# Reading a minibinder interface on a sigma-70 factor

The target is a bacterial sigma-70 family RNA polymerase sigma factor, or possibly one domain of it. Its site is mostly helical, mixing nonpolar and aromatic side chains with many arginines and several acidic residues.

Target sequence: MARSAQFVLSELLVMRCQSGDEEALGQLVDLWQPLLSRRARQLCDTEEQASELGQDCWLAISRGIRSLRDPAGFPAWALHILRNLAADAVHRRQRERGSVERLSEETSSQAGSPDGELDSMRIAIRTLPDELREPLLLHYHEGYALSEVGRLLGLPAGTVKSRLFAARKMLRGMLKED

Starting binder: QFDDIALPYMAIEILIDIIKDDNDDDDDDDGDDVRIRIKKILKYFIKQNDGILSDQFRDLLKKLLKI

A model of the two together, with the target as the first chain:
């Protein structure tokens, strides 16, 4: 489905959900679940945690969708809910981990090999600040154009451009230090 | 984590754009080393995916690299 059609269909489905149409909610899930599930996996350590986060997110969406004032703002609103729920879950896990130290070693010592370079890129992307990593993943991983990333994050296109540039600059610096 | 299929694809596009960003800064000595490293990664990725991956995936990479 073309990206502009996705946003138009989303807006229409949201308005029907706000009118009590249960079938429209199912269609809205089908439309956005692929994005939300991929973002949840990015925010969690395990598939089980990501599945739980996604379920909690859709519960919160279903409970709050009638209060959403601008149906066109649904994807930004939904991603905001996901991020907030993920942040709460991370805080709980950090408190639990404060008493348990992970005894793991991961010897990825193949610096200079191309397979090691791709692993270095994965690590570098995960270490980016959230405000740089999220637009990076939406643009490069999900394939959204800069204006679409702006709609998803509630940001002006210029801010998206500058964040993508800053993200690339940081990734370049990490390749230099490696 | 990232999708294993998407990560190589995503990494290639990012590396191409990093090279494009560098066109504005020619006098960076560290840029030469990083550019060599980036080209090595790009050539490896094309070679590794020349075989079994789908023709669509391989053709997409060639278009992105303009080879």
């Amino acid at each position: 489905m073309a990206r502009s059609a996705q946003f138009v269909l989303s807006e229409l489905l949201v308005m029907r959900c706000q009118s009590g149409d249960e079938e429209a909610l199912g269609q809205l899930v089908d439309l956005w679940q692929p994005l939300l599930s991929r973002r949840a996996r990015q925010l969690c350590d395990t598939e089980e945690q990501a599945s739980e986060l996604g379920q909690d997110c859709w519960l919160a969406i279903s409970r709050g969708i009638r209060s959403l004032r601008d149906p066109a703002g649904f994807p930004a609103w939904a991603l905001h809910i996901l991020r907030n729920l993920a942040a709460d879950a991370v805080h709980r896990r950090q408190r639990e981990r404060g008493s348990v130290e992970r005894l793991s070693e991961e010897t990825s010592s193949q610096a200079g090999s191309p397979d090691g370079e791709l692993d270095s890129m994965r690590i570098a992307i995960r270490t980016l600040p959230d405000e740089l990593r999220e637009p990076l993943l939406l643009h490069y991983h999900e394939g959204y154009a800069l204006s679409e990333v702006g709609r998803l994050l509630g940001l002006p296109a210029g801010t998206v451009k500058s964040r993508l540039f800053a993200a690339r600059k940081m990734l370049r610096g990490m390749l230099k230090e490696d | 984590q990232f999708d294993d299929i998407a990560l190589p694809y995503m990494a290639i596009e990012i590396l191409i754009d990093i090279i494009k960003d560098d066109n504005d800064d020619d006098d960076d000595d560290d840029g030469d080393d990083v550019r060599i490293r980036i080209k090595k990664i790009l050539k490896y990725f094309i070679k590794q995916n020349d075989g079994i991956l789908s023709d669509q995936f391989r053709d997409l990479l060639k278009k992105l690299l303009k080879i």

Every structure and outcome here is a model's prediction, and none comes from an experiment. Each step mutates the running best binder, and only improvements carry forward. The binder has 67 residues, so higher numbers belong to the target; lower ones are the binder's unless marked otherwise.

## Leucine 7 to glutamate, alanine 11 to leucine, aspartate 24 to alanine, leucine 61 to isoleucine

How do these mutations in helices 1 and 3 affect the starting design?

Predicted binding is stronger, and all four enter the running best. Glu7 keeps leucine's packing against Arg122 and adds a salt bridge, while Leu11 offers Met121 a larger nonpolar side chain. Positions 24 and 61 make no lasting target contact, so the first two mutations are the likelier contributors, though the binder also shifts.

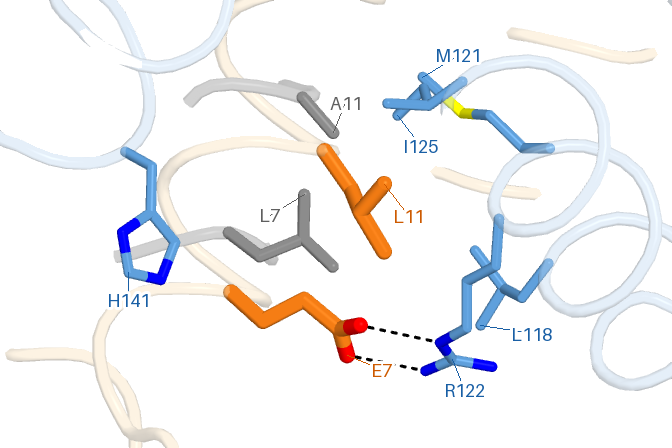
Leucine 7 to glutamate and alanine 11 to leucine near Met121 and Arg122, with old side chains gray, new ones orange and target residues blue. Throughout, dashed lines are the polar contacts of just the one model drawn; some don't hold up in repeat predictions, and the text doesn't count them.

## Aspartate 4 to glutamate, glutamate 7 to aspartate, aspartate 50 to leucine, aspartate 55 to proline

What follows from changing four acidic residues?

Predicted affinity decreases. Glu4 trades His141 for a salt bridge with target Arg41, but the shorter Asp7 apparently cannot reach Arg122. Pro55, lacking an amide hydrogen, loses the backbone hydrogen bond to target Asp45.

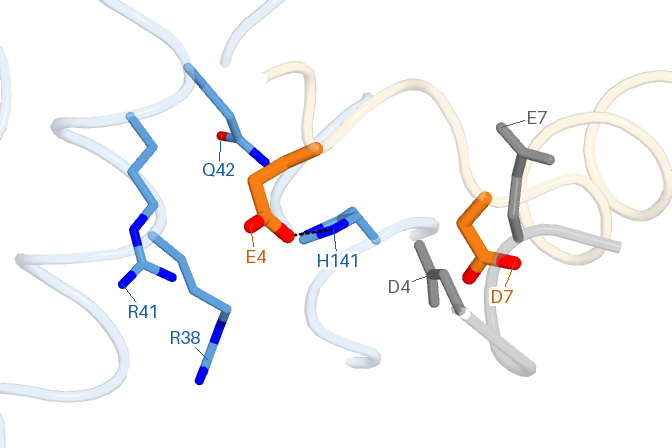
Aspartate 4 to glutamate and glutamate 7 to aspartate, with target Arg41 and His141.

## Leucine 11 to phenylalanine, arginine 37 to methionine, isoleucine 38 to glycine, isoleucine 52 to leucine

How does this set, mostly in helix 2, fare?

The modelled interaction gets much weaker. Phe11 touches more of the target, but neutral Met37 loses arginine's salt bridges to Glu117 and Asp178, and Gly38 has no side chain to rest on Leu175. Glycine may also loosen the helix.

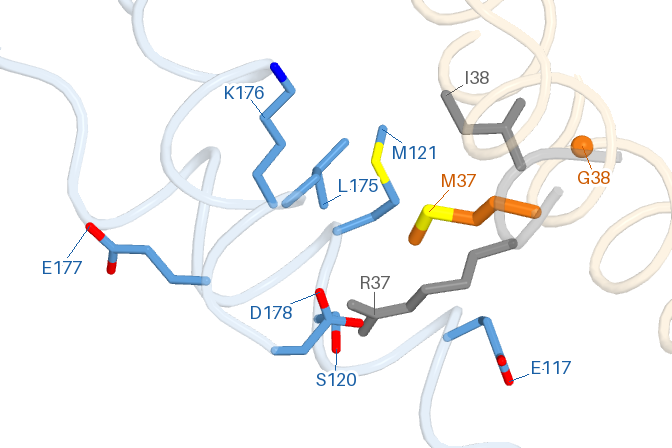
Arginine 37 to methionine and isoleucine 38 to glycine, with Glu117, Leu175 and Asp178.

## Isoleucine 14 to tyrosine

What does an aromatic ring do midway along helix 1?

Predicted binding is far weaker. Ile14 nestles among Met121, Leu136, Tyr140 and Leu171, a hydrophobic pocket probably too tight for tyrosine and its polar hydroxyl. The variant cannot be placed reliably, so its contacts are unknown.

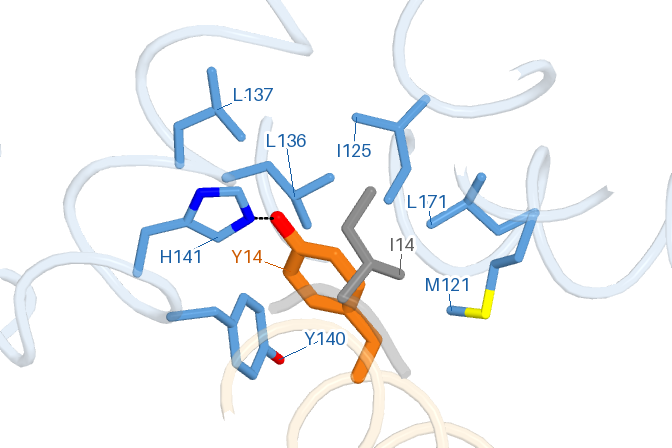
Isoleucine 14 to tyrosine, with Met121, Leu136, Tyr140 and Leu171.

## Aspartate 17 to glutamine

What if this helix 1 acid becomes a longer amide?

Predicted affinity decreases. Gln17 still touches Arg168 but loses aspartate's hydrogen bond and packing with Tyr140. A short carboxylate seems better suited to a spot between a tyrosine and a positive charge.

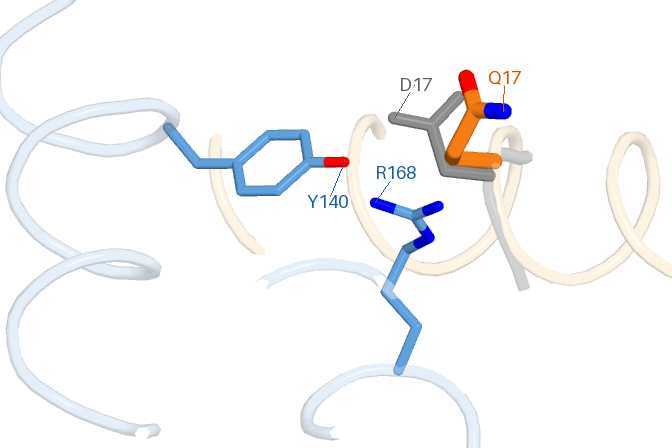
Aspartate 17 to glutamine, with Tyr140 and Arg168.

## Isoleucine 5 to valine, isoleucine 14 to histidine, leucine 15 to glutamate, arginine 37 to glutamine

How does the binder respond to changes across its opening loop and first two helices?

Its predicted binding is much weaker, and its placement becomes uncertain. Polar groups replace Ile14 and Leu15, which both covered Met121, and Gln37 lacks the charge for arginine's salt bridges. Either change could be costly, but this step cannot separate them.

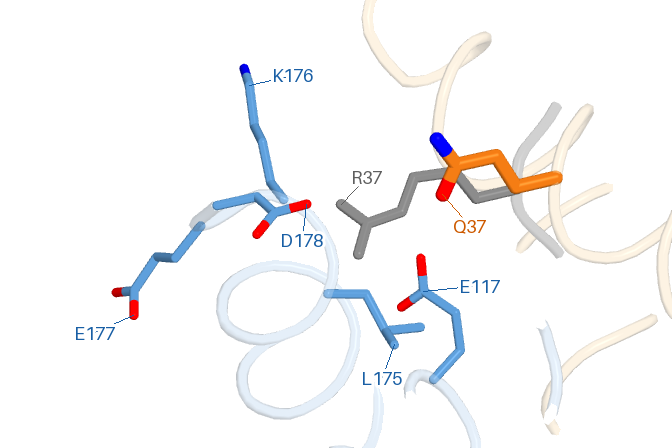
Arginine 37 to glutamine, overlaid on the earlier pose near Glu117 and Asp178.

## Glutamate 13 to phenylalanine

What comes of exchanging a charge for a ring in helix 1?

The modelled interaction gets weaker. Both side chains lie against Tyr140, but phenylalanine cannot keep the hydrogen bond to target Gln42. That loss may matter, as may a shift that takes Ile5 off Ala86 and Ala87.

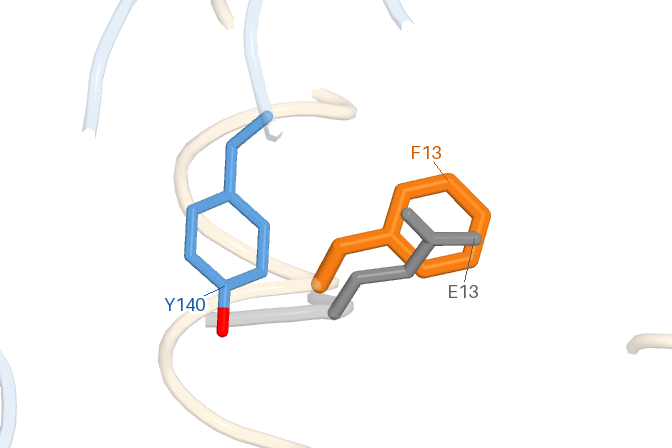
Glutamate 13 to phenylalanine beside Tyr140.

## Alanine 6 to asparagine, methionine 10 to tryptophan, valine 34 to glutamine, arginine 37 to lysine

Where do two mutations each in helices 1 and 2 lead?

Predicted affinity decreases. Trp10 reaches additional nonpolar residues, Ile125 and Leu137, but Asn6 leaves His141 and Gln34 leaves Leu175. Lys37 stays positive yet loses the bridges to Glu117 and Asp178, suggesting that arginine's reach and shape matter alongside its charge.

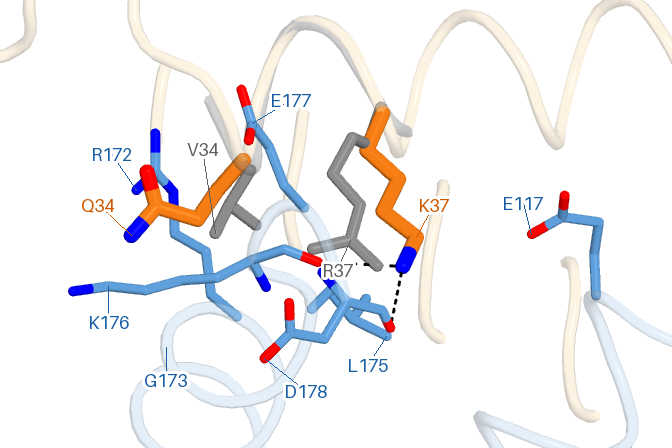
Arginine 37 to lysine and valine 34 to glutamine, with Glu117, Leu175 and Asp178.

## Leucine 11 to alanine

What happens when this helix 1 position regains its starting residue?

Predicted binding is weaker. Alanine still meets Met121, but its methyl group presumably buries less surface, and the binder shifts. This lone reversal supports a contribution from Leu11 in the first step.

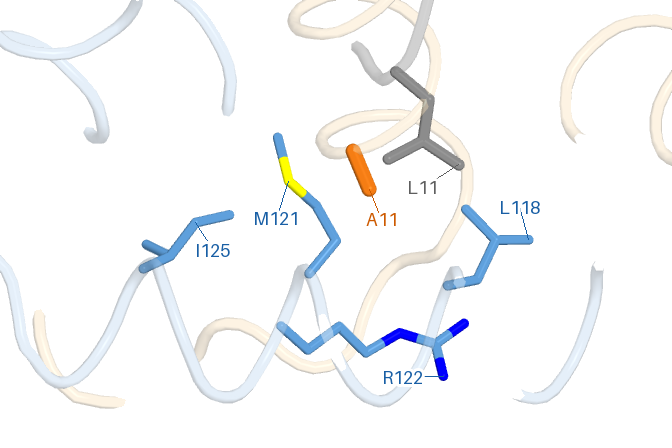
Leucine 11 to alanine, with Leu118, Met121 and Arg122.

## Alanine 6 to glutamine

How does a longer, polar side chain fare early in helix 1?

The modelled interaction weakens. Ala6 sits against His141, whereas glutamine only grazes it as the binder moves. Asparagine also lost this contact, so a small residue probably allows the closer approach.

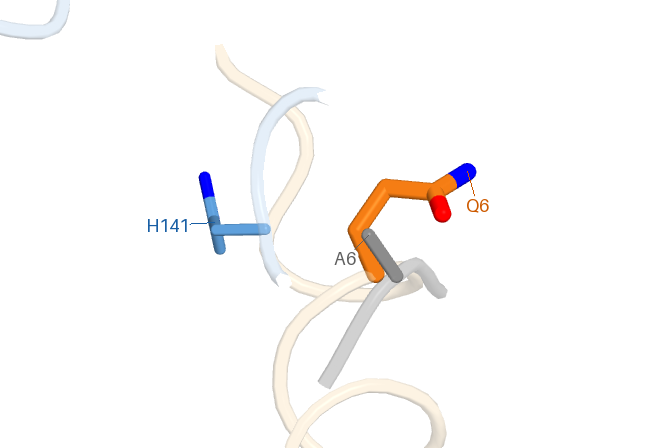
Alanine 6 to glutamine beside His141.

## Aspartate 3 to glutamate, isoleucine 5 to leucine, serine 54 to arginine, aspartate 55 to glutamate

What is the effect of altering two loops and the start of helix 3?

Predicted affinity decreases. Leu5 abandons isoleucine's contacts with target Leu43, Ala86 and Ala87. Positions 54 and 55 lose their hydrogen bonds to target Gln42 and Asp45. Three mutations are conservative, which hints that exact shape matters here, although the bulky Arg54 could be responsible.

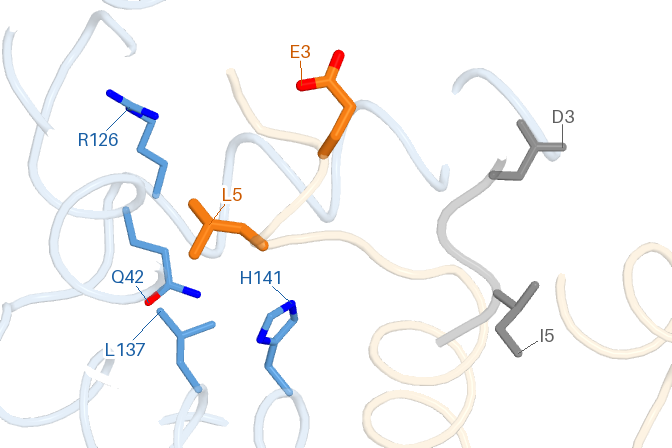
Isoleucine 5 to leucine and aspartate 3 to glutamate, with Arg126 and His141.

## Glutamate 7 to glutamine, aspartate 21 to histidine, isoleucine 38 to lysine, tyrosine 44 to lysine

What if helix 1 sheds two acids and helix 2 takes two lysines?

Predicted binding is far weaker, with no dependable arrangement for the complex. The acids had paired with Arg122 and Arg168, Ile38 had touched Leu175, and Tyr44 had hydrogen-bonded to Asp115. A more positive binder plausibly suits this arginine-rich surface poorly.

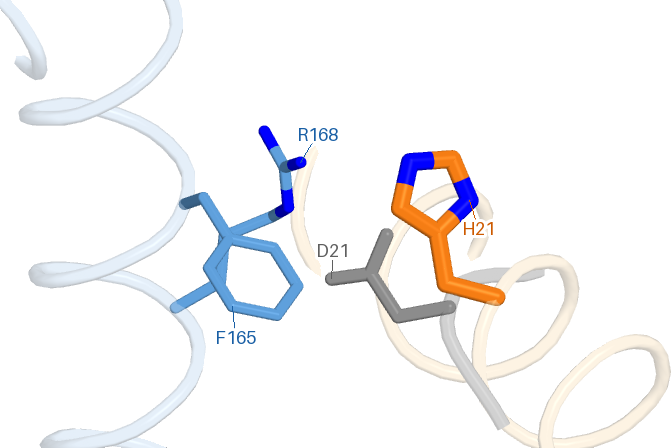
Aspartate 21 to histidine, overlaid on the earlier pose near Phe165 and Arg168.

## Isoleucine 18 to tryptophan

How does the largest side chain behave at this helix 1 position?

Predicted affinity decreases sharply. Trp18 keeps isoleucine's contacts with Arg168 and Arg172 and adds a hydrogen bond to the Arg168 backbone. Elsewhere, Tyr9 and Glu13 lose contacts with target Gln42. Crowding is possible, but the contacts do not explain so large a drop.

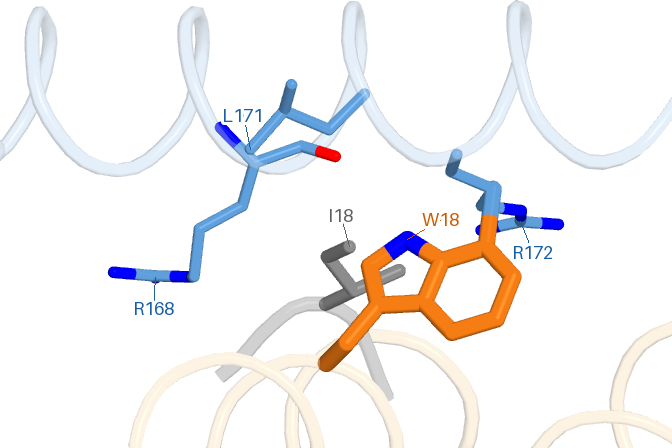
Isoleucine 18 to tryptophan, with Arg168, Leu171 and Arg172.

## Glutamate 7 to glutamine, glutamate 13 to tyrosine, isoleucine 18 to valine, phenylalanine 45 to tryptophan

What do these four helical mutations do together?

The modelled interaction gets weaker. Gln7 loses the Arg122 salt bridge, Tyr13 the hydrogen bond to target Gln42, and Trp45 the packing against Leu118. Val18 keeps isoleucine's partners, so the other three look the likelier causes.

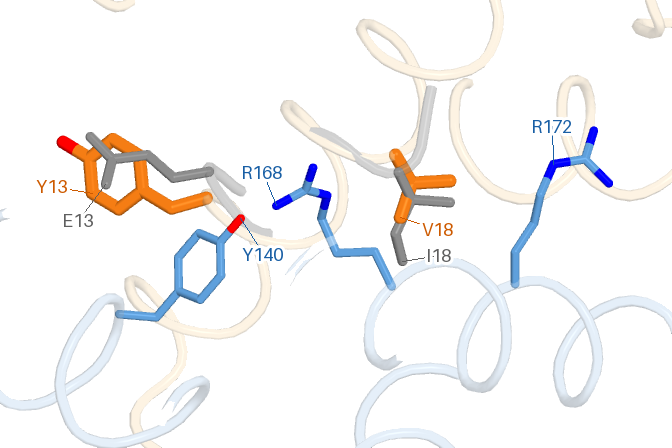
Isoleucine 18 to valine and glutamate 13 to tyrosine, with Tyr140, Arg168 and Arg172.

## Isoleucine 41 to leucine

What does moving a side-chain branch do in helix 2?

Predicted affinity increases, and Leu41 joins the running best. It retains Glu117 and Leu118 as neighbors and also reaches Pro114. Leucine's shape and greater helix preference may both help. Farther away, Phe2 gains contacts with Arg122, Ile125 and Arg126, so the benefit need not be wholly local.

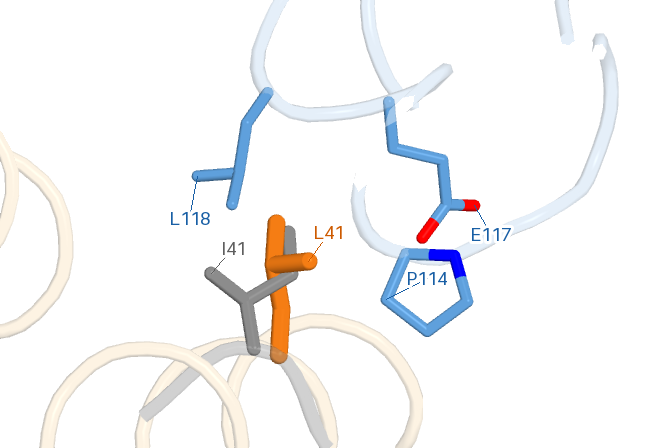
Isoleucine 41 to leucine, with Pro114, Glu117 and Leu118.

## Methionine 10 to histidine

How does a polar ring compare with a flexible chain in helix 1?

Predicted binding is much weaker. His10 still meets Tyr140 and His141 and adds a hydrogen bond to the Tyr140 backbone, but the binder moves and Phe2 loses Arg122, Ile125 and Arg126. Methionine's pliable, nonpolar chain may seat the helix better.

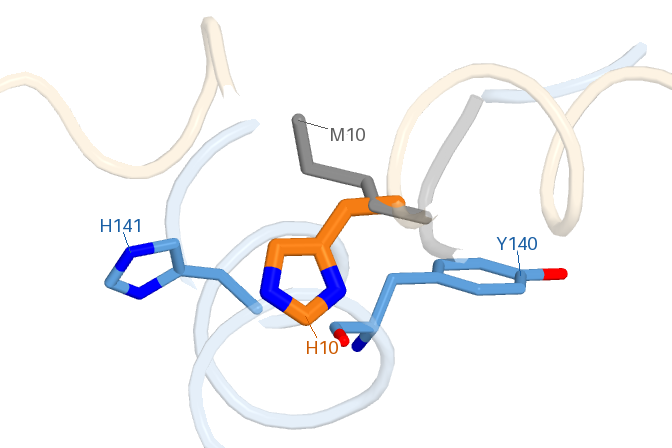
Methionine 10 to histidine beside Tyr140 and His141.

## Aspartate 21 to tryptophan, leucine 41 to methionine, serine 54 to phenylalanine, phenylalanine 57 to threonine

What results from mutating all three helices and a loop?

The modelled interaction gets far weaker. Trp21 gives up the Arg168 salt bridge and the Phe165 contact, while Phe54 loses serine's hydrogen bond to the backbone of target Gln42. Met41 exchanges Pro114 for Leu175. The lost polar pairings are plausible causes, though neither is tested alone.

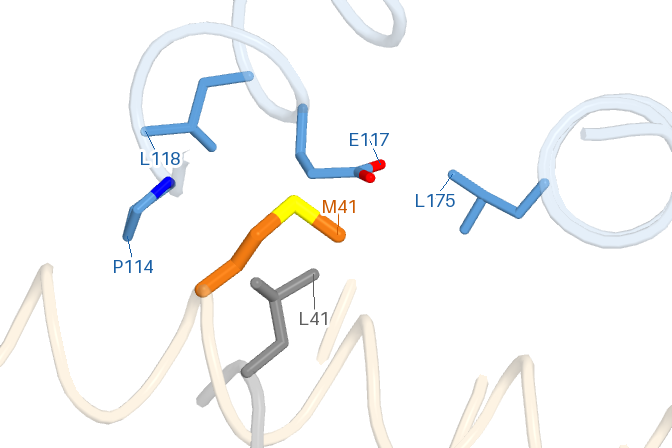
Leucine 41 to methionine, with Pro114, Leu118 and Leu175.

## Isoleucine 5 to valine, aspartate 32 to leucine, arginine 37 to isoleucine, glutamine 48 to histidine

How do two loop mutations combine with two in helix 2?

Predicted affinity decreases greatly. Leu32 cannot form aspartate's salt bridge with Arg172, and Ile37 loses arginine's bonds to Glu117 and the Leu175 backbone. Val5 also slips off Ala87 and Val90. Removing two charge pairs probably accounts for part of the loss.

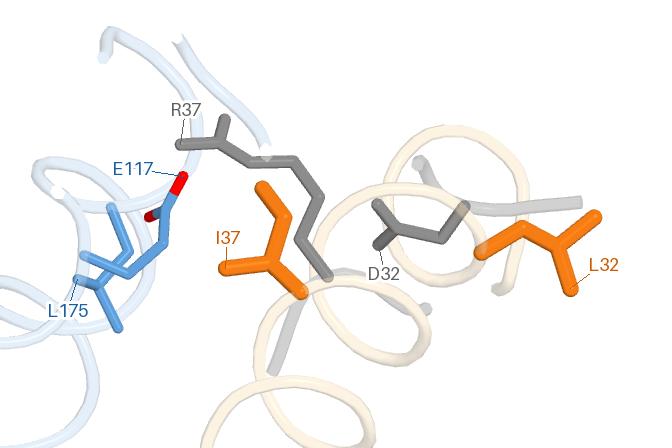
Arginine 37 to isoleucine and aspartate 32 to leucine, with Glu117 and Leu175.

## The overall best design

The best design carries leucine 7 to glutamate, alanine 11 to leucine, aspartate 24 to alanine, isoleucine 41 to leucine and leucine 61 to isoleucine. Its predicted binding is far stronger than the starting binder's, and its interface is modelled with confidence.

Final sequence: QFDDIAEPYMLIEILIDIIKDDNADDDDDDGDDVRIRIKKLLKYFIKQNDGILSDQFRDLIKKLLKI

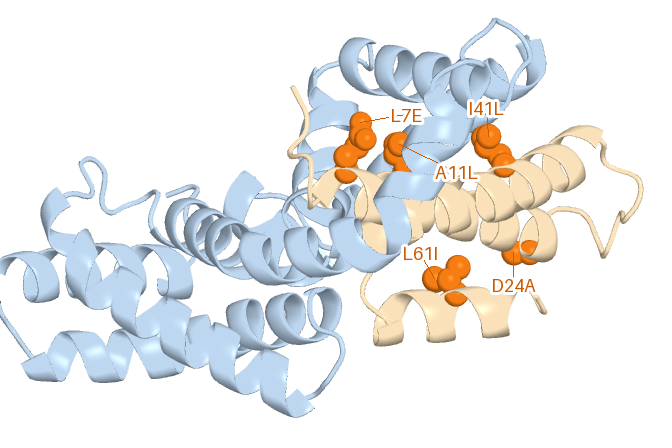
The final complex, with the target pale blue, the binder pale orange and side chains that differ from the start as orange spheres.

## What this target wants from a binder

The predictions favor a hydrophobic center of moderately sized side chains. On helix 1, that means Met10 against Tyr140 and His141, Leu11 and Ile14 against Met121, and Ile18 along Arg168 and Arg172. On helix 2, it means Leu41 against Pro114 and Leu118. Position 6 does best small, beside His141.

Around this center, they favor matched polar partners. Single mutations support Glu13 with target Gln42 and Asp17 with Tyr140. Combined steps point, less directly, to Glu7, Asp21 and Asp32 facing Arg122, Arg168 and Arg172, to Arg37 facing Glu117, and to Ser54 bonding with the target's backbone.

The predictions argue against bulky rings at positions 14 and 18, histidine at 10, and replacing the residues that form these salt bridges. An added hydrogen bond or wider packing at one position is not enough if contacts elsewhere come apart.